# Side-chain changes in a nanobody designed against HesB

The target is the Fe-S cluster assembly protein HesB from Amycolatopsis.

Target sequence: MFTITESAAEAINQLTAAQDVQVRGGLRMTLSGLPEDGAALSVEITSHPAPGDDVVDAAGTQVFLARETRVRLADKILDARKDVNGHFTFLVANPQ

Starting nanobody, numbered sequentially along the chain: QVQLVESGGGLVQAGGSLRLSCAASGFTLRIVTMAWYRQAPGKEREWVAAIDTGSGSTRYADSVKGRFTISRDNAKNTVYLQMNSLKPEDTAVYYCNVEVPVSPGIYFEYWGQGTQVTVSA

Predicted complex (target, then binder):
């Protein structure tokens, strides 16, 4: 099961609020490229999910997983922190 | 998949030098921020140095300024940390970190597994 930490949910809430899309918006995650070529995971704030996205609800926030991304992120954890420059940074980790 | 592999750690006497390497794969070093962090036993992980691989701009924590130099070789997708005048308090596991911009104001980060540096008195 894909899990979203409290820190990640709070970061997403702040980002959606900053873009005035709190009601239906969320963090959309996509993968590009082939797994063996080191596929790139990218994220963006969107106002609604795209057709075919999986919607993951966590602590009053939403994450939208593009179809190919759901399989690749099974059993992963989405976490977030603020870096030394004050930017929100996200990471995907394995369960401990 | 993005991977960072640190190397170059080891045991060295105080006053000595080591060069750490962080080999990157699964992304291009053209426009990212790469950094070194360290964690000593019983302490929180702390930032050491950073480089913007596009511009070459560097930044250092006060505790290492003047002793450590971060650099990059974009052709090899590798970032280096040259550590000179090492002190016992520099003993730690050193981690490579990359922050990849994925949207305005939003970054995705990746960590290596770390390399041990031990500085004996």
């Amino acid at each position: 099961m894909f899990t979203i930490t409290e820190s990640a949910a709070e970061a997403i809430n702040q980002l959606t609020a900053a873009q005035d899309v709190q009601v239906r918006g969320g963090l959309r995650m996509t993968l590009s490229g082939l797994p063996e070529d080191g596929a790139a995971l990218s994220v963006e704030i969107t106002s609604h999910p795209a057709p075919g996205d999986d919607v993951v609800d966590a602590a009053g926030t939403q994450v939208f997983l593009a179809r190919e991304t759901r399989v690749r992120l099974a059993d992963k954890i989405l976490d977030a922190r603020k870096d030394v420059n004050g930017h929100f940074t996200f990471l995907v980790a394995n369960p401990q | 998949q993005v991977q960072l592999v640190e190397s170059g750690g080891g045991l060295v006497q105080a006053g000595g030098s080591l060069r750490l390497s962080c080999a990157a794969s699964g992304f291009t070093l053209r426009i990212v921020t790469m950094a070194w962090y360290r964690q000593a036993p019983g302490k929180e992980r702390e930032w050491v140095a950073a480089i913007d691989t596009g511009s070459g701009s560097t930044r250092y924590a006060d505790s290492v300024k003047g002793r450590f130099t971060i650099s990059r070789d974009n052709a090899k997708n590798t970032v280096y940390l040259q550590m000179n005048s090492l002190k016992p308090e520099d003993t730690a596991v050193y981690y490579c970190n990359v922050e990849v911009p994925v949207s305005p104001g939003i970054y995705f980060e990746y960590w290596g597994q770390g390399t041990q540096v031990t500085v004996s008195a």

All structures and changes in binding described here are computational predictions, not experimental observations.

## Val102Ala

Val102Ala, in the nanobody's CDR3, is predicted to stabilize the complex. Both valine and alanine rest against target Val43, so the smaller side chain suffices for this contact, although the contacts do not explain the gain. This variant becomes the parent sequence, on which further changes are made and judged.

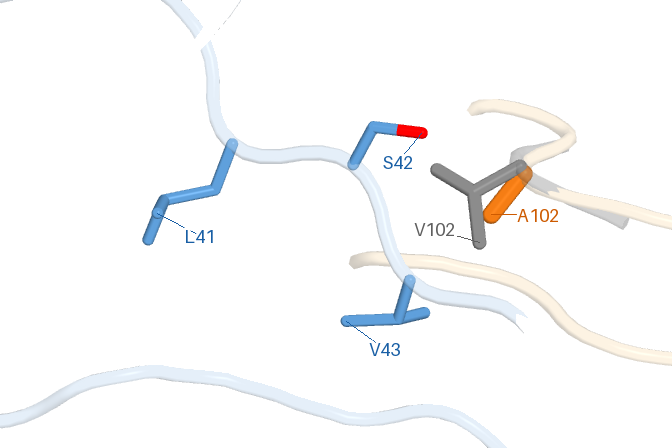
Val102Ala, with the old side chain in gray, the new one in orange, and target Leu41, Ser42 and Val43 in blue. Each close-up shows one of several predicted models, with close polar atoms joined by dashes; the text goes by what most predictions agree on, which may be fewer bonds.

## Phe108Leu

With Phe108Leu in CDR3, the modelled interaction gets stronger. Phenylalanine contacts a hydrophobic patch formed by target Leu41, Val43, Phe90, Leu91 and Val92, whereas leucine meets only Leu41, Val43 and Phe90. A smaller aliphatic group may fit this part of the patch more comfortably than a rigid ring. The change is carried forward.

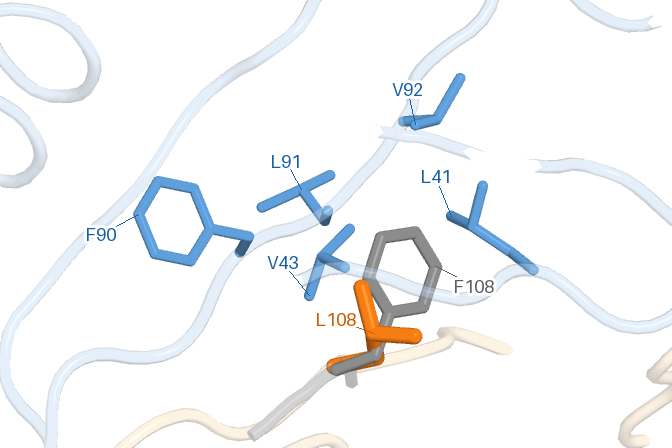
Phe108Leu beside target Leu41, Val43, Phe90, Leu91 and Val92.

## Leu29Ser/Arg59Lys

Together, Leu29Ser in CDR1 and Arg59Lys in CDR2 are predicted to stabilize the complex. Position 29 has no persistent target contact before or after. In the parent sequence, Arg59 only grazes target loop residues Val84 and Asn85, while Lys59 forms a hydrogen bond with Asn85. That bond may help, but the effects of the two changes cannot be separated. Both enter the parent sequence.

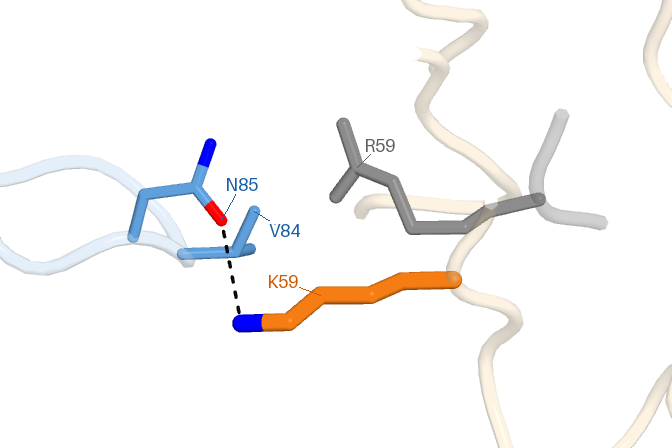
Arg59Lys with target Val84 and Asn85.

## Gly105Ala/Ile106Leu

The modelled interaction gets weaker with the CDR3 pair Gly105Ala/Ile106Leu. Gly105 lightly brushes target Phe88, and alanine makes no lasting contact. Leu106 keeps isoleucine's contacts with target Leu15 and Phe90 and also reaches Val43, Glu44 and Ile45, so broader contact is no guarantee of improvement. Either lost glycine flexibility or altered branching at position 106 could be responsible. Neither change is kept.

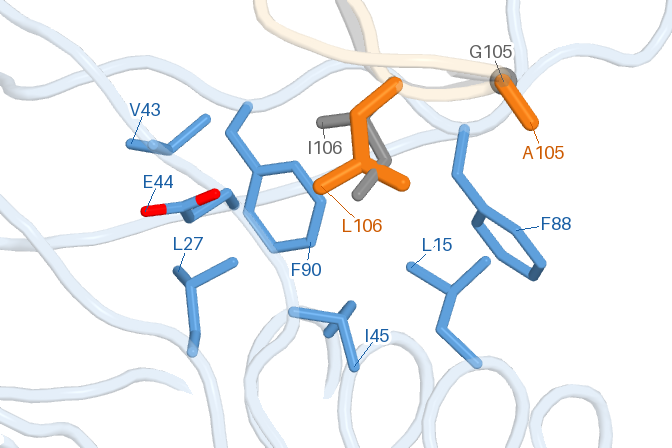
Gly105Ala/Ile106Leu among target residues including Leu15, Val43, Ile45, Phe88 and Phe90.

## Glu109Gly

Glu109Gly in CDR3 is predicted to destabilize the complex. The glutamate forms a salt bridge with target Arg81 and a hydrogen bond with Thr89, lying against both and against Leu91. Glycine retains only the backbone hydrogen bonding to target Phe90. Nanobody Asn97 and Glu99 now engage target Arg81, and Glu99 also bonds to target Thr89, but this apparently falls short of replacing the lost side chain. Glu109 stays.

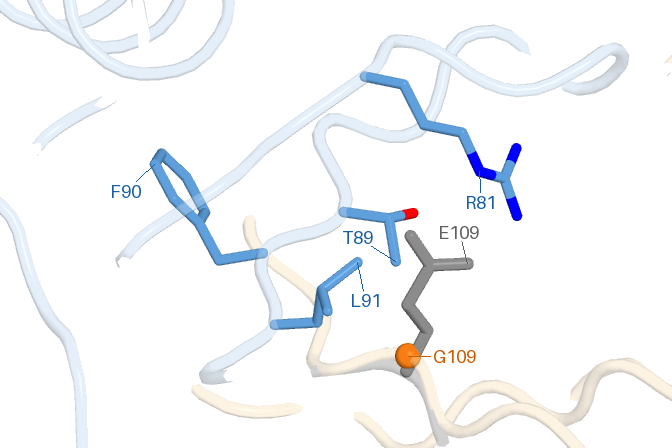
Glu109Gly with target Arg81, Thr89, Phe90 and Leu91.

## Tyr107Phe

Tyr107Phe in CDR3 leaves the modelled interaction essentially unchanged. Either ring lies against target His87 and Thr89, while the backbone hydrogen-bonds to Phe88 and Phe90 of the same target strand. The tyrosine hydroxyl therefore appears dispensable. With no clear gain, the parent sequence keeps tyrosine.

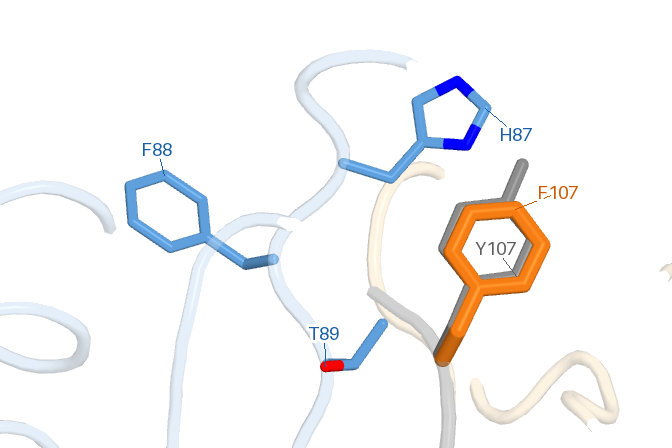
Tyr107Phe alongside target His87, Phe88 and Thr89.

## Leu108Ala

Leu108Ala is predicted to destabilize the complex substantially. Alanine still touches target Leu41 but no longer reaches Val43 or Phe90. New hydrogen bonds from nanobody Val2 and Tyr110 to the target backbone at Gly38 and Leu41, respectively, do not compensate. Since leucine also outperforms phenylalanine, this patch seems to favor a hydrophobic side chain of intermediate size. Leu108 is retained.

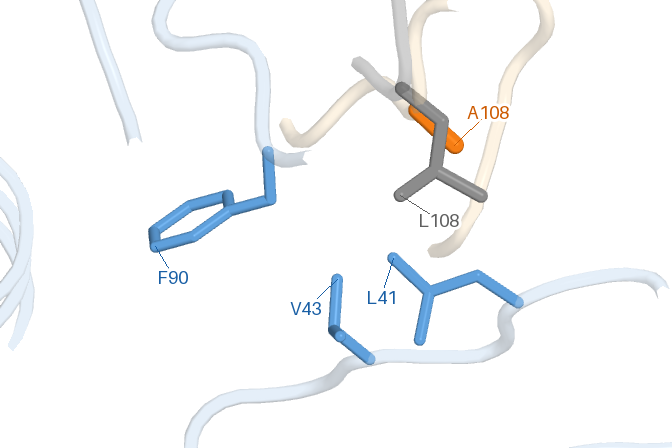
Leu108Ala next to target Leu41, Val43 and Phe90.

## Tyr107Gln

In the Tyr107Gln variant, the modelled interaction gets weaker. Backbone hydrogen bonds to target Phe88 and Phe90 persist, but the side-chain contacts with His87 and Thr89 disappear. A flexible, polar amide probably cannot cover this strand surface as a flat ring does. The change is dropped.

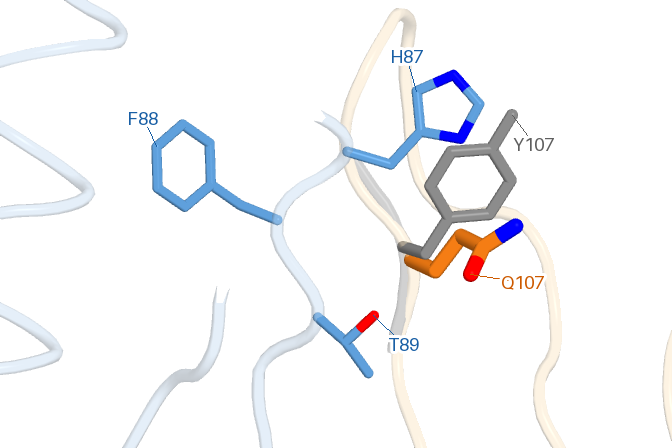
Tyr107Gln with target His87, Phe88 and Thr89.

## Glu109Lys

The charge reversal Glu109Lys is predicted to destabilize the complex severely. The variant cannot be placed reliably on the target, so its contacts are unknown. A likely cause is that lysine removes the salt bridge to target Arg81 and would bring a positive charge toward it instead. The parent sequence is unchanged.

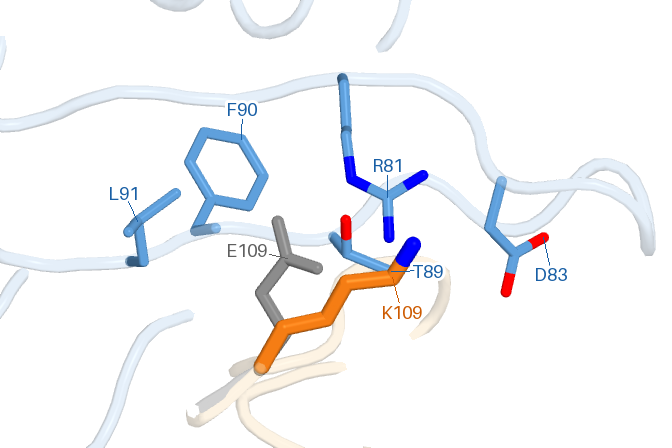
Glu109Lys laid onto the pose of the parent sequence, with target Arg81, Asp83, Thr89, Phe90 and Leu91.

## Tyr107Thr

Tyr107Thr makes the modelled interaction much weaker. Threonine preserves the backbone pairing and hydrogen-bonds to target Thr89, but the ring's packing against His87 and Thr89 is gone. Nanobody Tyr37 and Lys59 also lose their hydrogen bonds to target Arg81 and Asn85. Nanobody Glu99 trades its proximity to target Asp83 for a salt bridge with Arg81, and nanobody Gly105 gains backbone bonding to target Phe88. These new polar contacts seem a poor exchange for those lost, and Tyr107 stays.

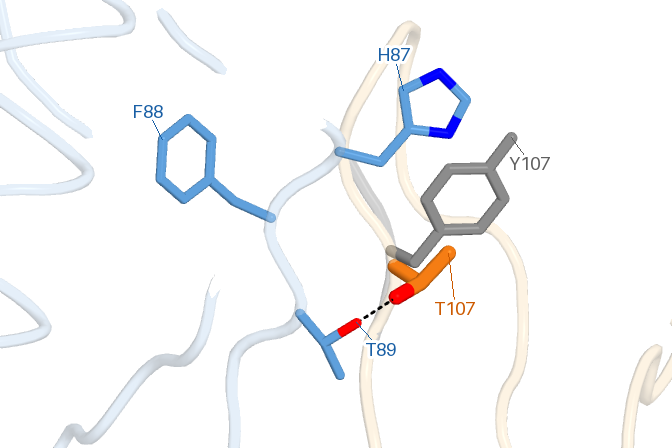
Tyr107Thr beside target His87, Phe88 and Thr89.

## Glu109Arg

A large destabilization of the complex is predicted for Glu109Arg. As with lysine, no dependable binding arrangement emerges. Both cationic replacements fare worse than glycine, which suggests that repulsion from target Arg81 adds to the cost of losing the glutamate's salt bridge and its bond to target Thr89. The variant is set aside.

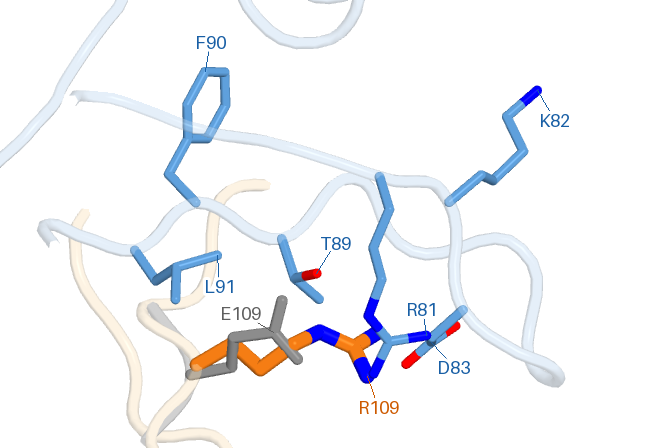
Glu109Arg laid onto the pose of the parent sequence, with target residues including Arg81, Lys82, Asp83 and Thr89.

## Ser103Leu

With Ser103Leu in CDR3, the modelled interaction gets much weaker. Serine hydrogen-bonds to the backbone of target Val43 and sits against Glu44. Leucine touches both residues but loses the bond. Covering a polar backbone group without offering it a partner is generally costly, which may account for the result. Ser103 is retained.

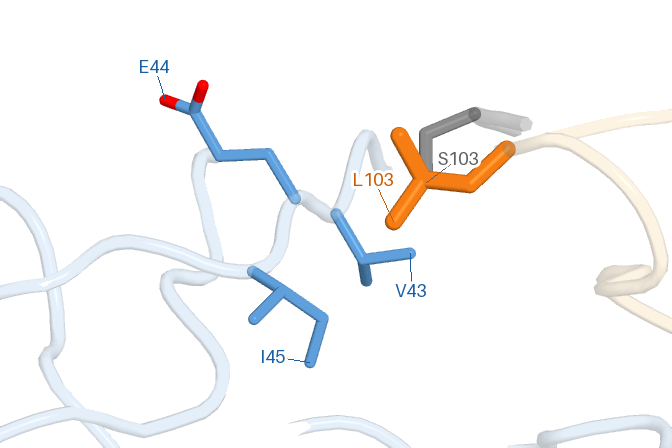
Ser103Leu with target Val43, Glu44 and Ile45.

## Tyr107Arg

Tyr107Arg is predicted to destabilize the complex. Arginine maintains the backbone pairing and the contact with target Thr89, but not that with His87. Elsewhere, nanobody Glu109 loses its hydrogen bond to target Thr89, while nanobody Glu99 gains a salt bridge to target Arg81. Glutamine, threonine and arginine all give up the contact with target His87, pointing to a need for an aromatic ring at nanobody position 107. The change is not adopted.

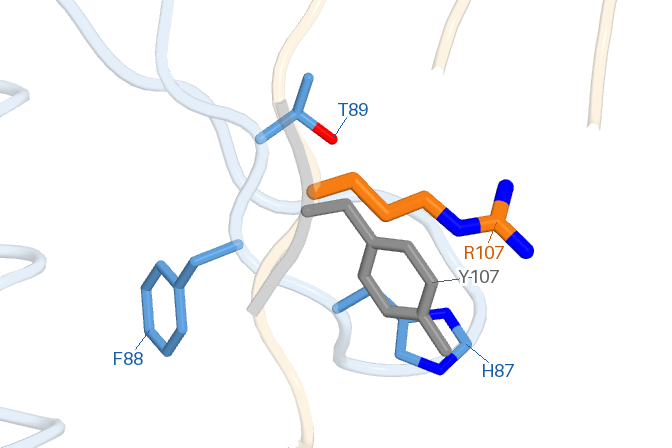
Tyr107Arg next to target His87, Phe88 and Thr89.

## Glu99Ala

The modelled interaction gets weaker when CDR3 carries Glu99Ala. Glutamate lies against target Asp83 and Thr89, despite sharing the negative charge of Asp83. Alanine removes that apparent repulsion but makes no consistent target contact, and nanobody Lys59 loses its hydrogen bond to target Asn85. The glutamate's contacts seem to outweigh any charge penalty, and it remains in the parent sequence.

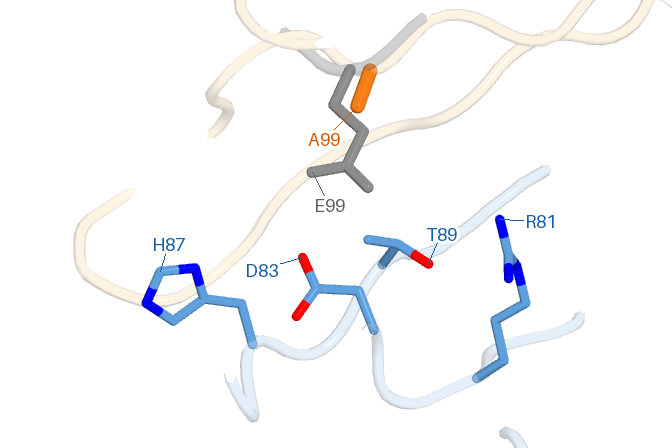
Glu99Ala with target Arg81, Asp83, His87 and Thr89.

## Glu99Thr/Ser103Tyr

The combination Glu99Thr/Ser103Tyr is predicted to destabilize the complex. Thr99 gives up the contacts with target Asp83 and Thr89. Tyr103 lacks serine's bond to target Val43, instead bonding to Gln19 and the Ile45 backbone while resting against Glu44 and Ile45.

Nanobody Gln1 and Gly105 gain contacts with target Gly38 and Phe88, respectively. However, nanobody Tyr37 and Lys59 lose their hydrogen bonds to target Arg81 and Asn85, and nanobody Glu109 loses its packing against target Arg81. The loss cannot be assigned to either change alone, and neither is kept.

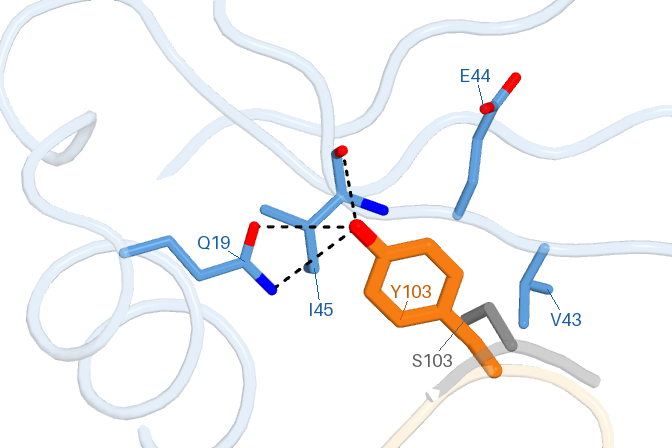
Ser103Tyr among target Gln19, Val43, Glu44 and Ile45.

## Ile106Phe/Tyr107Ala

For Ile106Phe/Tyr107Ala, the modelled interaction gets far weaker. The nanobody's placement is too uncertain for new contacts to be described. Alanine removes the ring that covers target His87 and Thr89, a plausible cause given the other variants at nanobody position 107. Phenylalanine might also crowd isoleucine's site beside target Leu15 and Phe90, but its effect is not isolated. Both changes are discarded.

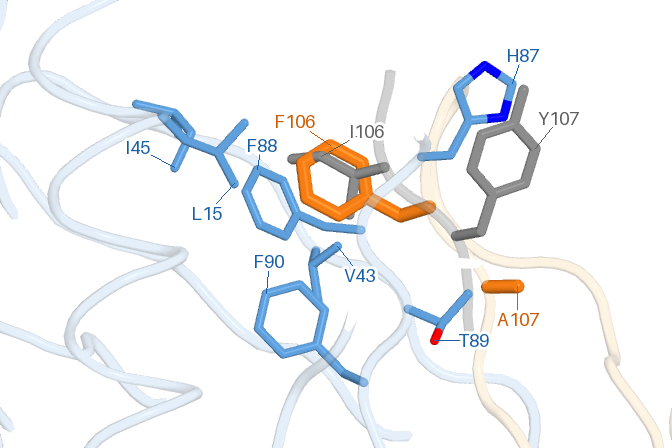
Ile106Phe/Tyr107Ala with target residues including Leu15, Ile45, His87, Thr89 and Phe90.

## Glu99Asp

Glu99Asp is predicted to destabilize the complex. Aspartate remains near the like charge of target Asp83 but loses glutamate's packing against Asp83 and Thr89. Together with the alanine variant, this suggests that side-chain reach matters here and that negative charge alone is insufficient. Glu99 stays.

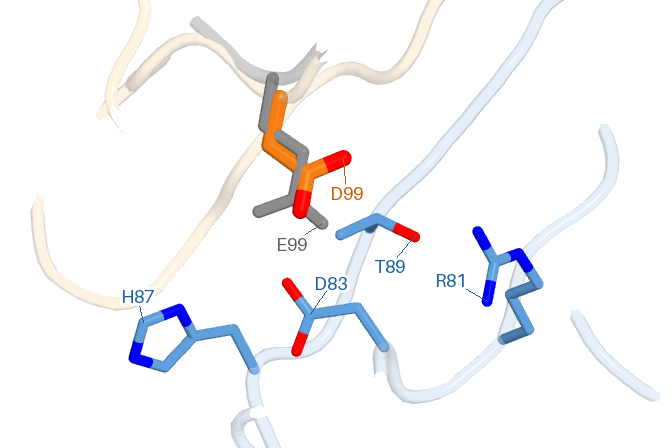
Glu99Asp beside target Arg81, Asp83, His87 and Thr89.

## Thr33Ile

With Thr33Ile in CDR1, the modelled interaction gets stronger. Threonine has only marginal contact with target Asn85, whereas isoleucine settles against His87. Isoleucine preserves threonine's branched shape and offers more nonpolar surface to the histidine ring, which probably explains the gain, even though nanobody Glu99 loses its packing against target Asp83. The change is carried forward.

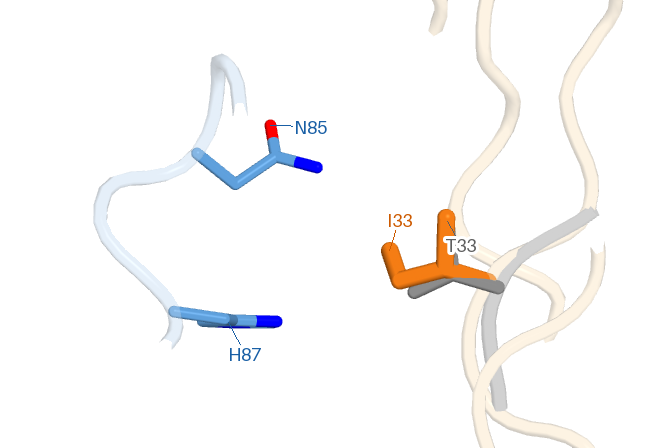
Thr33Ile with target Asn85 and His87.

## Leu29Ser/Thr33Ile/Arg59Lys/Val102Ala/Phe108Leu

The best design combines these retained changes. Its modelled interaction is much stronger than that of the starting nanobody, and its interface is predicted with confidence.

Final sequence: QVQLVESGGGLVQAGGSLRLSCAASGFTSRIVIMAWYRQAPGKEREWVAAIDTGSGSTKYADSVKGRFTISRDNAKNTVYLQMNSLKPEDTAVYYCNVEVPASPGIYLEYWGQGTQVTVSA

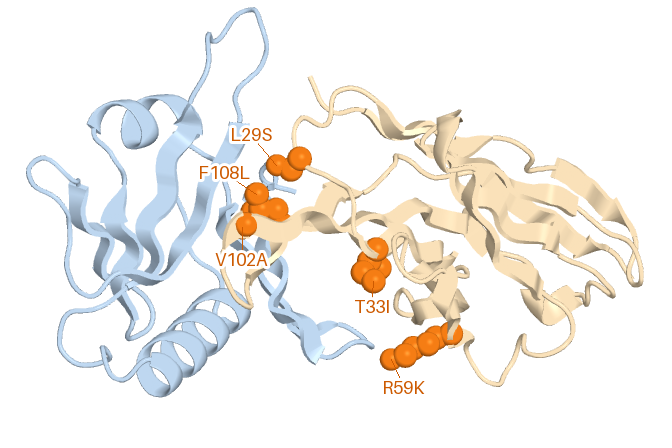
The whole final complex, with the target in pale blue, the nanobody in pale orange and the side chains that differ from the start as orange spheres.

The predictions favor a CDR3 whose backbone, at positions 107 and 109, pairs with the target strand at Phe88 and Phe90, supported by well-matched side chains. Nanobody position 107 does best with an aromatic ring, tyrosine or phenylalanine, over target His87 and Thr89. Position 108 favors a medium-sized hydrophobic residue, leucine, against target Leu41, Val43 and Phe90, and position 109 favors glutamate facing target Arg81 and Thr89. A small hydrogen-bonding serine is preferred at position 103, beside the backbone of target Val43, as is the reach of glutamate at position 99.

Around this core, the predictions favor alanine at nanobody position 102 and isoleucine at position 33, next to target His87. Nanobody Lys59, which bonds to target Asn85, is supported only in combination with Ser29. Nanobody Ile106, against target Leu15 and Phe90, is never varied alone, and framework residues Tyr37 and Trp47, which meet target Arg81 and Val84, are not varied at all.

The predictions weigh most heavily against a positive charge at nanobody position 109, alanine at 108, leucine at 103 and threonine at 107. They also disfavor the other nonaromatic residues tried at 107 and a shortened side chain at 99.